# Designing a nanobody against a WXG100 protein

The target was a WXG100 family type VII secretion target from *Sinosporangium album*.

Target sequence: MTGFALDKLVPNPRHRELQEVLQKIQARGRTLERALDQAVKQFAGGSVWVGPSANRFGQALTHHRKRLRTTVDETITQVEAELKATDREVHASTLRGGYLN

Starting nanobody, numbered sequentially along its chain: QVQLQESGGGLVQPGGSLRLSCTASESNIEIIYMGWYRQISGKERELVARIGSLFGGTDYSDSVKGRFTITRDNTKNTVYLQMNSLKRGDTAVYYCNALLTRGGVLLNIWGQGTQVTVSS

Predicted starting complex, target first:
Amino acid sequence: MTGFALDKLVPNPRHRELQEVLQKIQARGRTLERALDQAVKQFAGGSVWVGPSANRFGQALTHHRKRLRTTVDETITQVEAELKATDREVHASTLRGGYLN
Amino acid sequence: QVQLQESGGGLVQPGGSLRLSCTASESNIEIIYMGWYRQISGKERELVARIGSLFGGTDYSDSVKGRFTITRDNTKNTVYLQMNSLKRGDTAVYYCNALLTRGGVLLNIWGQGTQVTVSS
């Protein structure tokens, strides 16, 4: 490798991009959770709301929360696996070629 | 019957710290959220902090942001409220609250309350 003057290890921009994606997914999950919990509080947490409609709401809420948990967890797992398979550093010559393959 | 067991209240000087804990007593439940409300003498109960069970999303009243921190131990159905930089205006009865399901039935459960007194 005779191009050694510029062929040093530098931070891998793809690794950084994946970290940012993971952080955004986690932050959006927390935001959605807060909004859902606030909505549930309006129906169930303040005053008495009972009967068949309240029971159907509670059952639907439980079902949808479980599905949301599963989908987000699967997405996080996929991004974490890609992050683990992505080098933290790359040779600068790789980036100077214009594209990562 | 689900019960909430609270601990950690007491008397502290202004600027001091306390840590409250609350545990849901039953293992066949699914917690939706847990948190703390307080009742200042002569006032209605107000939210202090709440944490969700899905992703740990937190909600704080403006009066405690930056001073109080709610955390959850998922393995024990337990939440903790770390109260730092306490002020005399924080004097209140603090109630643990949980919204949960048991057998598909939605339940809103309250603890007995613990006194926190901030006095010099």
């Amino acid at each position: 490798m005779t191009g050694f003057a510029l062929d040093k290890l530098v931070p891998n921009p793809r690794h950084r991009e994946l970290q940012e994606v993971l952080q955004k997914i986690q932050a959006r999950g927390r935001t959605l959770e807060r909004a859902l919990d606030q909505a549930v509080k309006q129906f169930a947490g303040g005053s008495v709301w009972v009967g068949p409609s309240a029971n159907r709401f509670g059952q639907a809420l439980t079902h949808h929360r479980k599905r949301l948990r599963t989908t987000v967890d699967e997405t996080i797992t996929q991004v974490e696996a890609e992050l683990k398979a992505t080098d933290r550093e790359v040779h600068a010559s790789t980036l100077r070629g214009g594209y990562l393959n | 019957q689900v019960q909430l067991q609270e601990s950690g209240g007491g008397l502290v000087q202004p600027g001091g710290s306390l840590r409250l804990s609350c545990t849901a007593s039953e293992s066949n439940i699914e917690i939706i959220y847990m948190g703390w409300y307080r009742q200042i003498s002569g006032k209605e109960r107000e939210l202090v902090a709440r944490i969700g069970s899905l992703f740990g999303g937190t909600d704080y009243s403006d009066s405690v942001k930056g001073r109080f921190t709610i955390t959850r131990d998922n393995t024990k159905n337990t939440v903790y409220l770390q109260m730092n930089s306490l002020k005399r205006g924080d004097t209140a009865v603090y109630y643990c609250n949980a919204l949960l399901t048991r057998g598909g039935v939605l339940l809103n459960i309250w603890g007995q309350g613990t006194q926190v007194t901030v006095s010099s």

All structures, and all effects of mutations on binding, were computed rather than measured.

## CDR2 and its neighboring loops

The first mutant changed the nanobody's arginine 50 to lysine, serine 53 to arginine and leucine 99 to valine, and scored far below the start. Originally, Arg50 had hydrogen-bonded to target Gln38, Ser53 to target Glu33, Arg65 and Arg69, and Leu99 had rested against target Val40. The mutant could not be placed reliably, perhaps because Arg53 brought a long cation close to two target arginines.

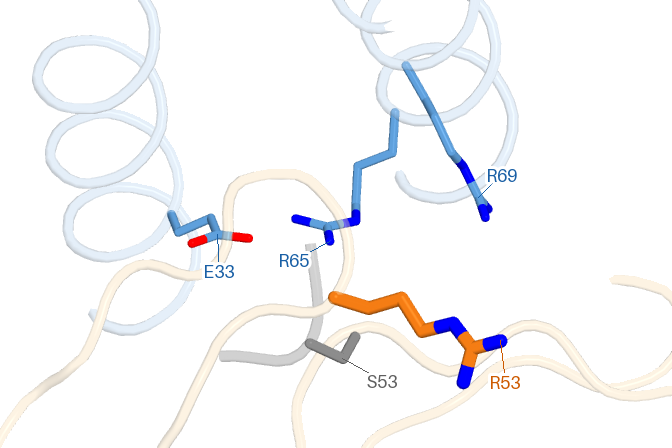
Serine 53 to arginine near target Glu33, Arg65 and Arg69, with the old side chain gray, the new one orange and target residues blue. Throughout, dashed lines are the polar contacts of just the one model drawn; the text follows the consensus of the predictions, so the two can differ.

Changing tyrosine 33 to arginine, serine 53 to asparagine and phenylalanine 55 to proline was predicted to weaken binding greatly. Tyr33 had lain against target Asp37, while Phe55 had nestled among target Gly29, Arg30, Glu33, Leu68, Arg69 and Val72. No dependable complex emerged. Proline lacks an amide hydrogen, so it probably could not keep Phe55's backbone bond to Glu33.

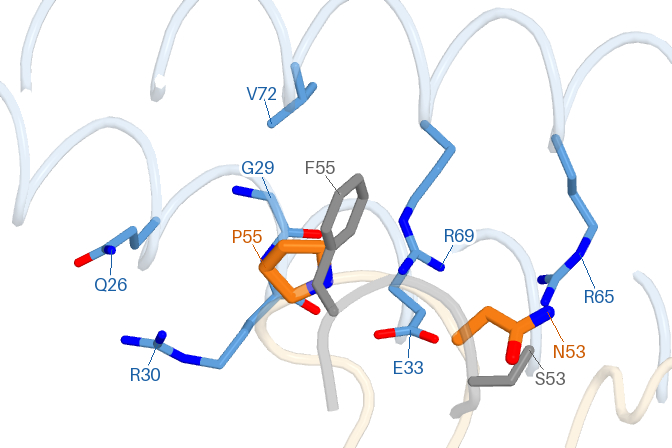
Phenylalanine 55 to proline and serine 53 to asparagine, overlaid on the earlier pose near target Glu33, Arg65 and Val72.

The predicted effect of glycine 57 to aspartate with threonine 101 to leucine was strongly negative. Gly57 had bonded through its backbone to target Glu33, and Thr101 had only grazed target Thr62. Without a trustworthy mutant structure, the cause remained unclear.

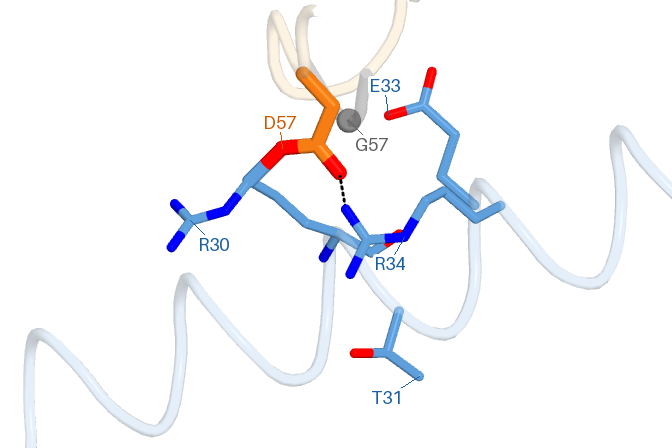
Glycine 57 to aspartate beside target Arg30, Glu33 and Arg34.

A mutant combining tyrosine 33 to alanine, glycine 57 to aspartate and asparagine 108 to aspartate scored about level with the start and was not kept. Asp57 retained the backbone bond and formed a salt bridge with target Arg34. Asp108 exchanged a hydrogen bond to target Gly45 for a salt bridge with target Lys41. Ala33 hardly reached target Asp37, a loss that may have offset these gains.

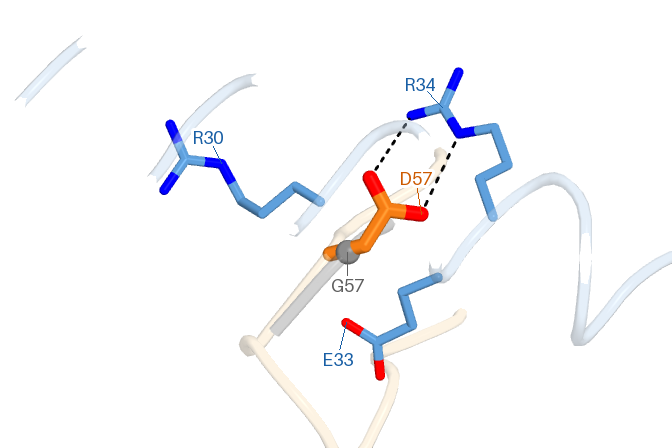
Glycine 57 to aspartate with target Arg30, Glu33 and Arg34.

Leucine 54 to isoleucine plus phenylalanine 55 to leucine was heavily disfavored by the calculation. Leu54 had packed against target Glu33, Arg65 and Arg69, next to Phe55. Both replacements were hydrophobic, yet no convincing binding mode was found, suggesting that shape mattered here.

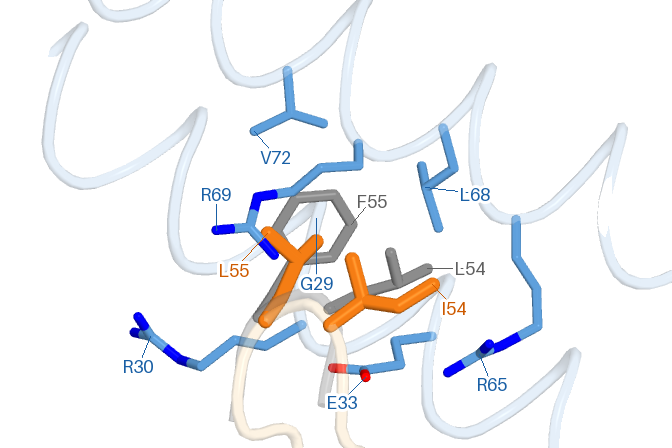
Leucine 54 to isoleucine and phenylalanine 55 to leucine near target Arg65, Leu68, Arg69 and Val72.

With serine 53 to aspartate and asparagine 108 to tyrosine, the nanobody was predicted to bind far worse. Its placement was uncertain. Aspartate might have paired with target Arg65, as Ser53 had, but target Glu33 could have repelled it. Tyrosine may also have been too large to keep the bond to target Gly45.

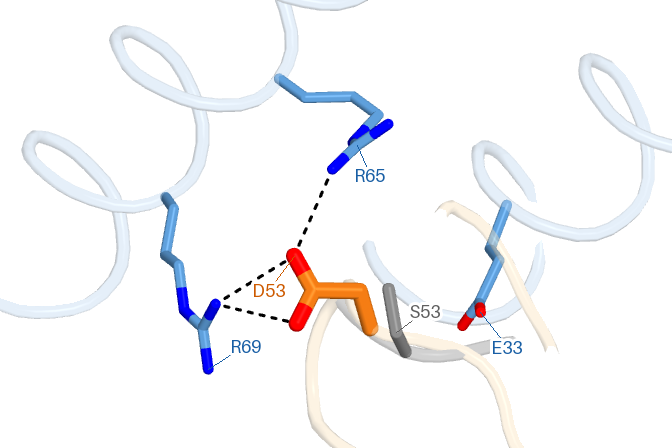
Serine 53 to aspartate among target Glu33, Arg65 and Arg69.

Next came tyrosine 33 to asparagine, phenylalanine 55 to leucine and asparagine 108 to alanine, which together scored far below the start. Two packing rings and the side chain bonded to target Gly45 were removed at once. No reliable model showed which loss mattered most.

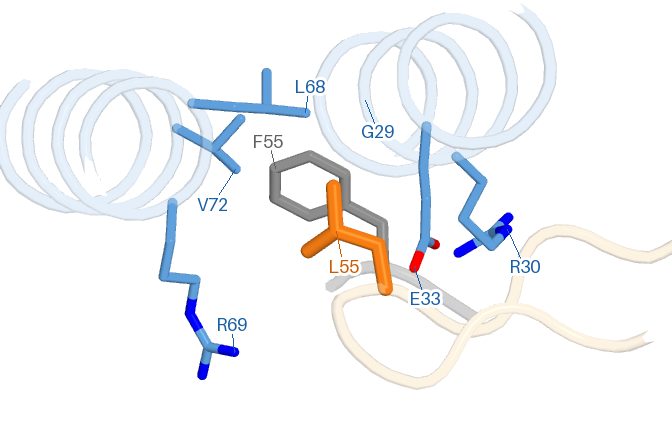
Phenylalanine 55 to leucine facing target Gly29, Leu68, Arg69 and Val72.

Mutating leucine 54 to tryptophan and phenylalanine 55 to tyrosine had a large negative predicted effect. The complex was poorly defined. Both side chains grew, and they may have outgrown the space the originals filled around target Glu33 and Arg69.

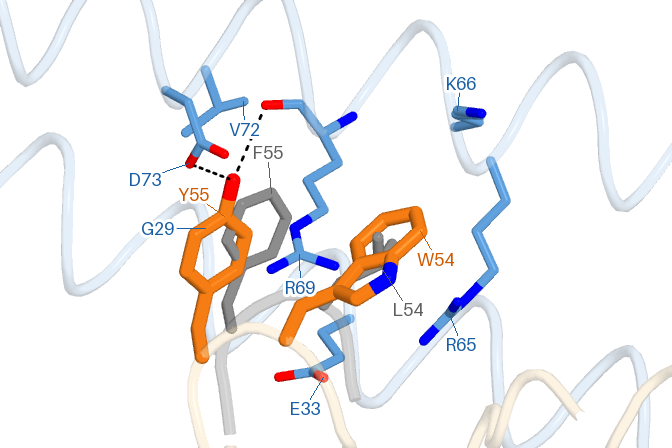
Leucine 54 to tryptophan and phenylalanine 55 to tyrosine near target Glu33, Arg65, Arg69 and Val72.

## Around target Arg34, Lys41 and Gln59

Glycine 57 to serine with asparagine 108 to aspartate was predicted to strengthen binding, and this mutant became the working design. Ser57 kept the backbone bond to target Glu33, added a side-chain bond to it, and packed against target Arg30, Glu33 and Arg34. Asp108 only brushed target Lys41. Elsewhere, binder Leu106 gained contact with target Val40, and binder Ile32 lost its backbone bond to target Arg65. Serine plausibly filled space that glycine had left empty, although neither mutation was tested alone.

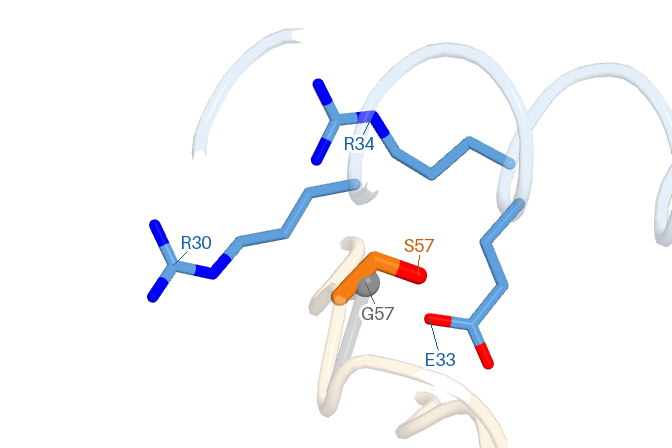
Glycine 57 to serine beside target Arg30, Glu33 and Arg34.

On that background, tyrosine 33 to glutamine, serine 57 to alanine and threonine 101 to isoleucine scored above the working design, and all three were carried forward. Gln33 gave up most of tyrosine's contact with target Asp37 and Lys41. Ala57 kept serine's packing and backbone bond, suggesting that the hydroxyl was dispensable. Where Thr101 had skimmed the surface, Ile101 made a hydrophobic contact with target Leu61. Target Arg34 also gained a backbone bond from binder Thr58 and a salt bridge from binder Asp59. Any of these changes could have contributed.

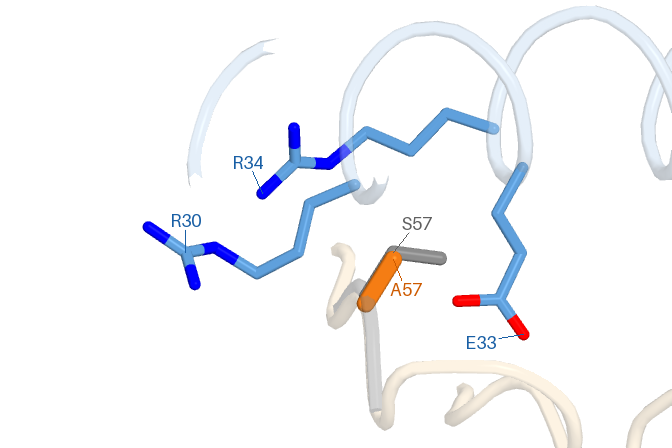
Serine 57 to alanine against target Arg30, Glu33 and Arg34.

The predicted effect of glycine 104 to serine and leucine 107 to glutamine was neutral, so neither was retained. Ser104 settled against target Gln59, which glycine had only brushed, and Gln107 just reached target Ser47, where leucine had lacked a steady partner. Both positions appeared peripheral.

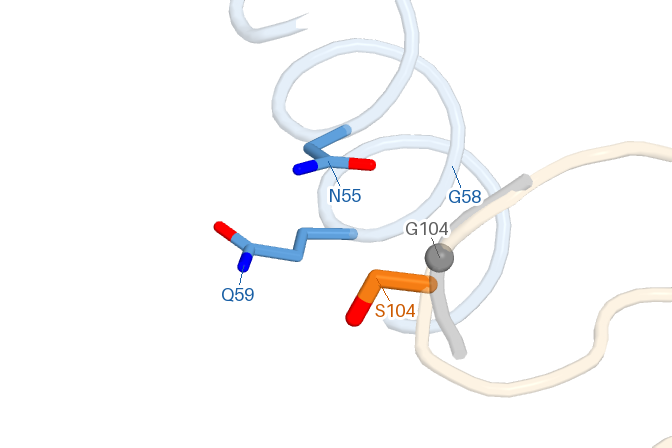
Glycine 104 to serine near target Asn55, Gly58 and Gln59.

Glutamine 33 to valine with alanine 57 to aspartate scored far below the working design. Val33, like glutamine, made little contact. Asp57 formed a salt bridge with target Arg34, but binder Asp59 lost its own. The two carboxylates may have competed for one arginine, though a cost from valine could not be excluded.

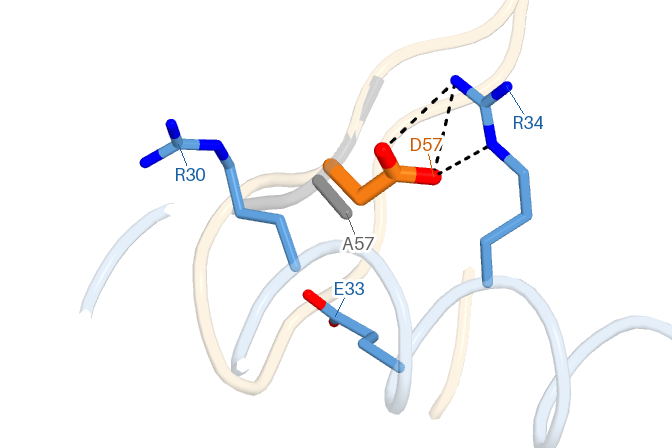
Alanine 57 to aspartate beside target Arg30, Glu33 and Arg34.

## Contacts with target Val40, Lys41 and Arg65

Together, isoleucine 32 to aspartate, aspartate 59 to glycine and aspartate 108 to phenylalanine were predicted to weaken binding severely. Ile32 had packed against target Arg65, and the two aspartates had formed salt bridges with target Arg34 and Lys41. No credible complex remained, possibly because neither charge pair could form.

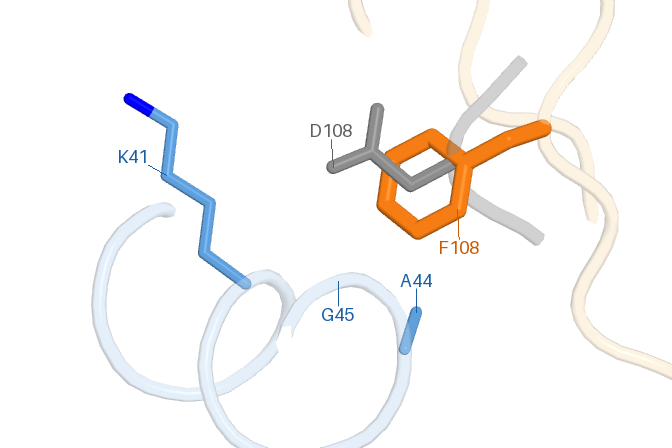
Aspartate 108 to phenylalanine near target Lys41, Ala44 and Gly45.

Isoleucine 32 to phenylalanine with leucine 99 to histidine was strongly disfavored by the calculation. Ile32 had leaned on target Arg65, and Leu99 on target Val40 and Lys41. Rigid rings may have fitted poorly where aliphatic chains had sat, but the model was too uncertain to show this.

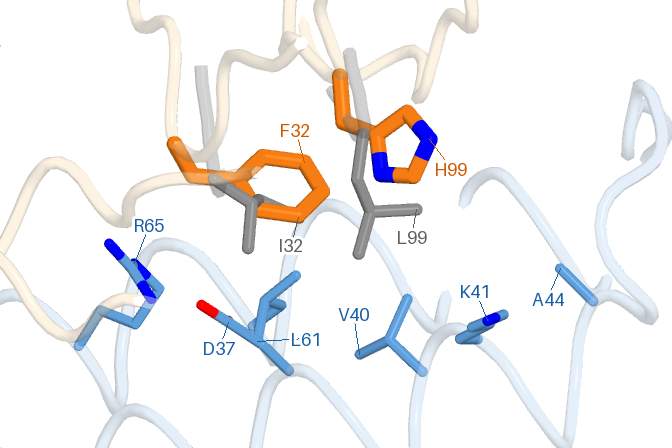
Isoleucine 32 to phenylalanine and leucine 99 to histidine with target Val40, Lys41 and Arg65.

The mutant carrying serine 53 to histidine and isoleucine 101 to glutamate was predicted to bind much worse. His53 kept the backbone bond to target Glu33 but lacked serine's bond to target Arg65. Glu101 lay against target Thr62 instead of Leu61, as might be expected of a charge avoiding a hydrophobic patch. Binder Glu30 also lost its hold on Thr62 and Arg65.

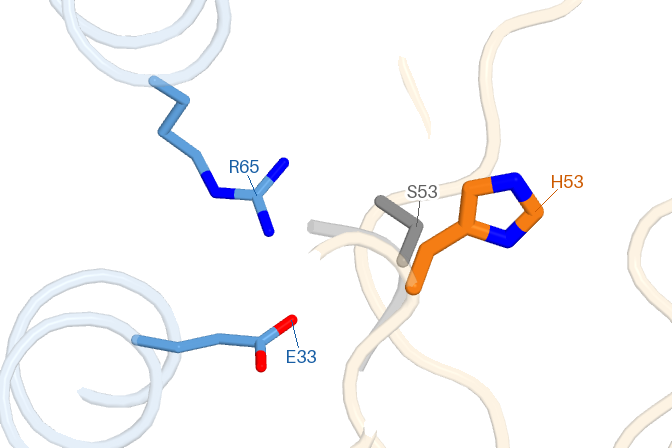
Serine 53 to histidine beside target Glu33 and Arg65.

For glycine 56 to tryptophan, leucine 99 to lysine and aspartate 108 to methionine, the predicted effect was sharply negative. Trp56 preserved the backbone bond to target Glu33. Lys99, however, lost leucine's packing with target Val40 and Lys41, and Met108 touched target Gly46 instead of pairing with Lys41. Binder Asp59 and Asn97 lost their links to target Arg34 and Lys41. Removing an acid and adding a base near Lys41 probably spoiled the charge match.

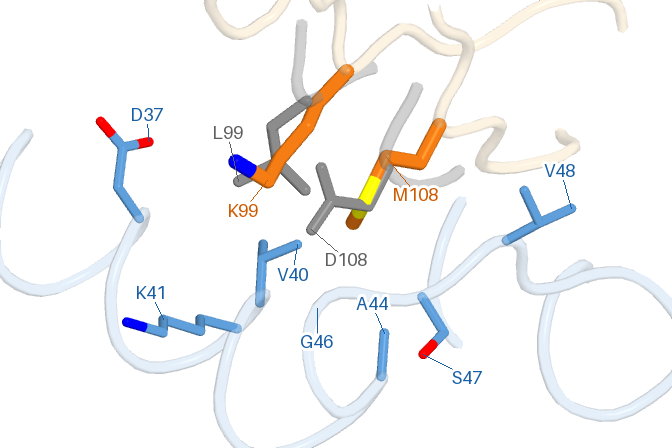
Aspartate 108 to methionine and leucine 99 to lysine near target Val40, Lys41 and Gly46.

## The CDR2 turn and the CDR3 tip

Changing glycine 52 to phenylalanine, alanine 57 to tyrosine and leucine 106 to phenylalanine gave a mutant that scored far below the working design. Gly52 had sat near target Glu33 and Asp37, Ala57 against target Arg30, Glu33 and Arg34, and Leu106 against target Val40 and Ala44. No reliable arrangement was found, perhaps because three new rings crowded the interface.

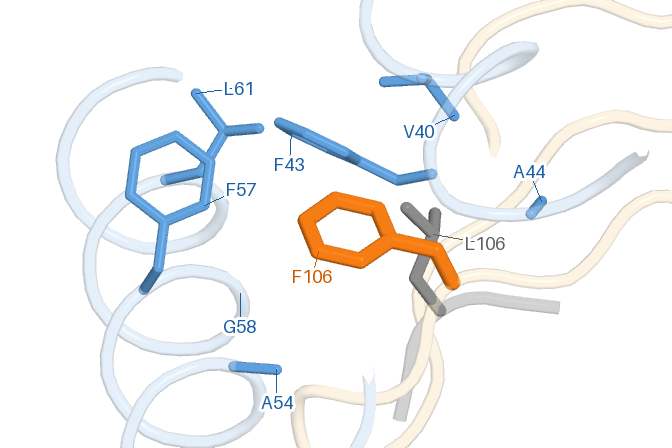
Leucine 106 to phenylalanine among target Val40, Phe43, Ala44 and Leu61.

Leucine 54 to glutamine, isoleucine 101 to valine and glycine 104 to threonine were jointly predicted to weaken binding greatly. Gln54 kept its backbone bonds and gained a bond to the backbone of target Arg65, but stopped packing against target Glu33. The shorter Val101 no longer packed against target Leu61, and binder Glu30 let go of target Thr62 and Arg65. Thr104's contact with target Gln59 apparently did not compensate.

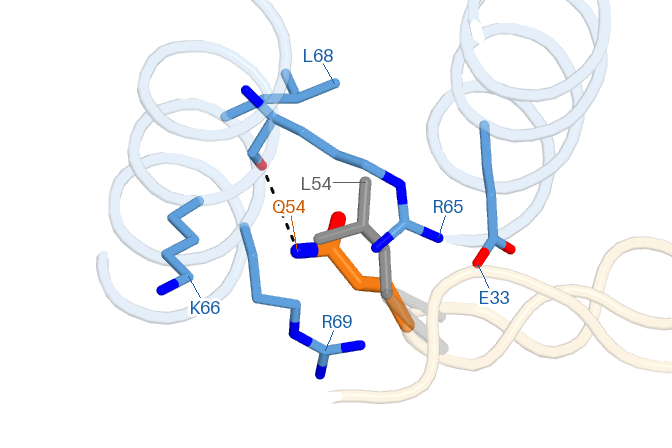
Leucine 54 to glutamine near target Glu33, Arg65 and Arg69.

With phenylalanine 55 to valine and glycine 56 to asparagine, the nanobody was predicted to bind worse. Both backbone bonds to target Glu33 survived, but Val55 fell short of target Leu68, Arg69 and Val72, and binder Ile31 lost its backbone bond to target Arg65. Reduced hydrophobic burial was a likely cause.

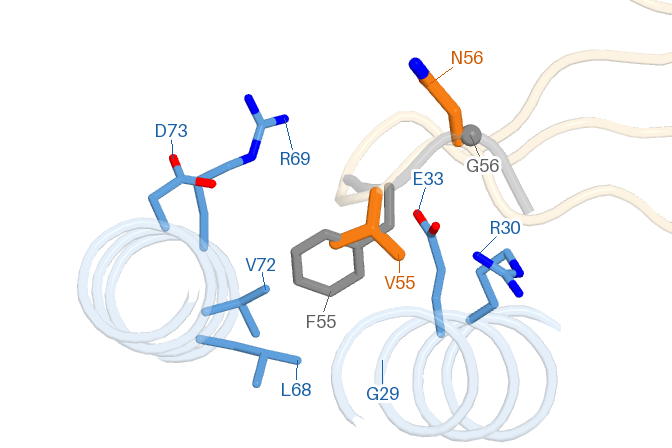
Phenylalanine 55 to valine and glycine 56 to asparagine near target Glu33, Leu68, Arg69 and Val72.

## The whole interface

The best design carried tyrosine 33 to glutamine, glycine 57 to alanine, threonine 101 to isoleucine and asparagine 108 to aspartate. It was predicted to bind far better than the start, with moderate confidence in the modelled interface.

Final sequence: QVQLQESGGGLVQPGGSLRLSCTASESNIEIIQMGWYRQISGKERELVARIGSLFGATDYSDSVKGRFTITRDNTKNTVYLQMNSLKRGDTAVYYCNALLIRGGVLLDIWGQGTQVTVSS

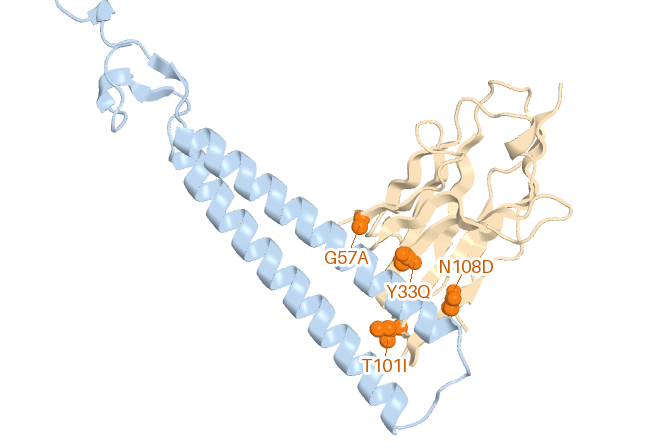
The final complex, with the target pale blue, the binder pale orange and side chains that differ from the start as orange spheres.

The predictions favored a binder whose backbone at positions 53 to 57 gripped target Glu33, with a small hydrogen-bonding Ser53, hydrophobic Leu54 and Phe55, and a small, uncharged side chain at 57. Around this core, they favored aliphatic residues: Ile32 against target Arg65, Leu99 and Leu106 against target Val40, and Ile101 against target Leu61. Acids at binder positions 30, 59 and 108 matched target Arg65, Arg34 and Lys41, respectively, while position 33 needed no aromatic ring.

The calculation disfavored mutants that altered positions 53 to 55, added bulky rings at close contacts, placed charges at 99 or 101, or removed the acids at 59 or 108. Because mutations always came in groups, these preferences were inferred from combinations.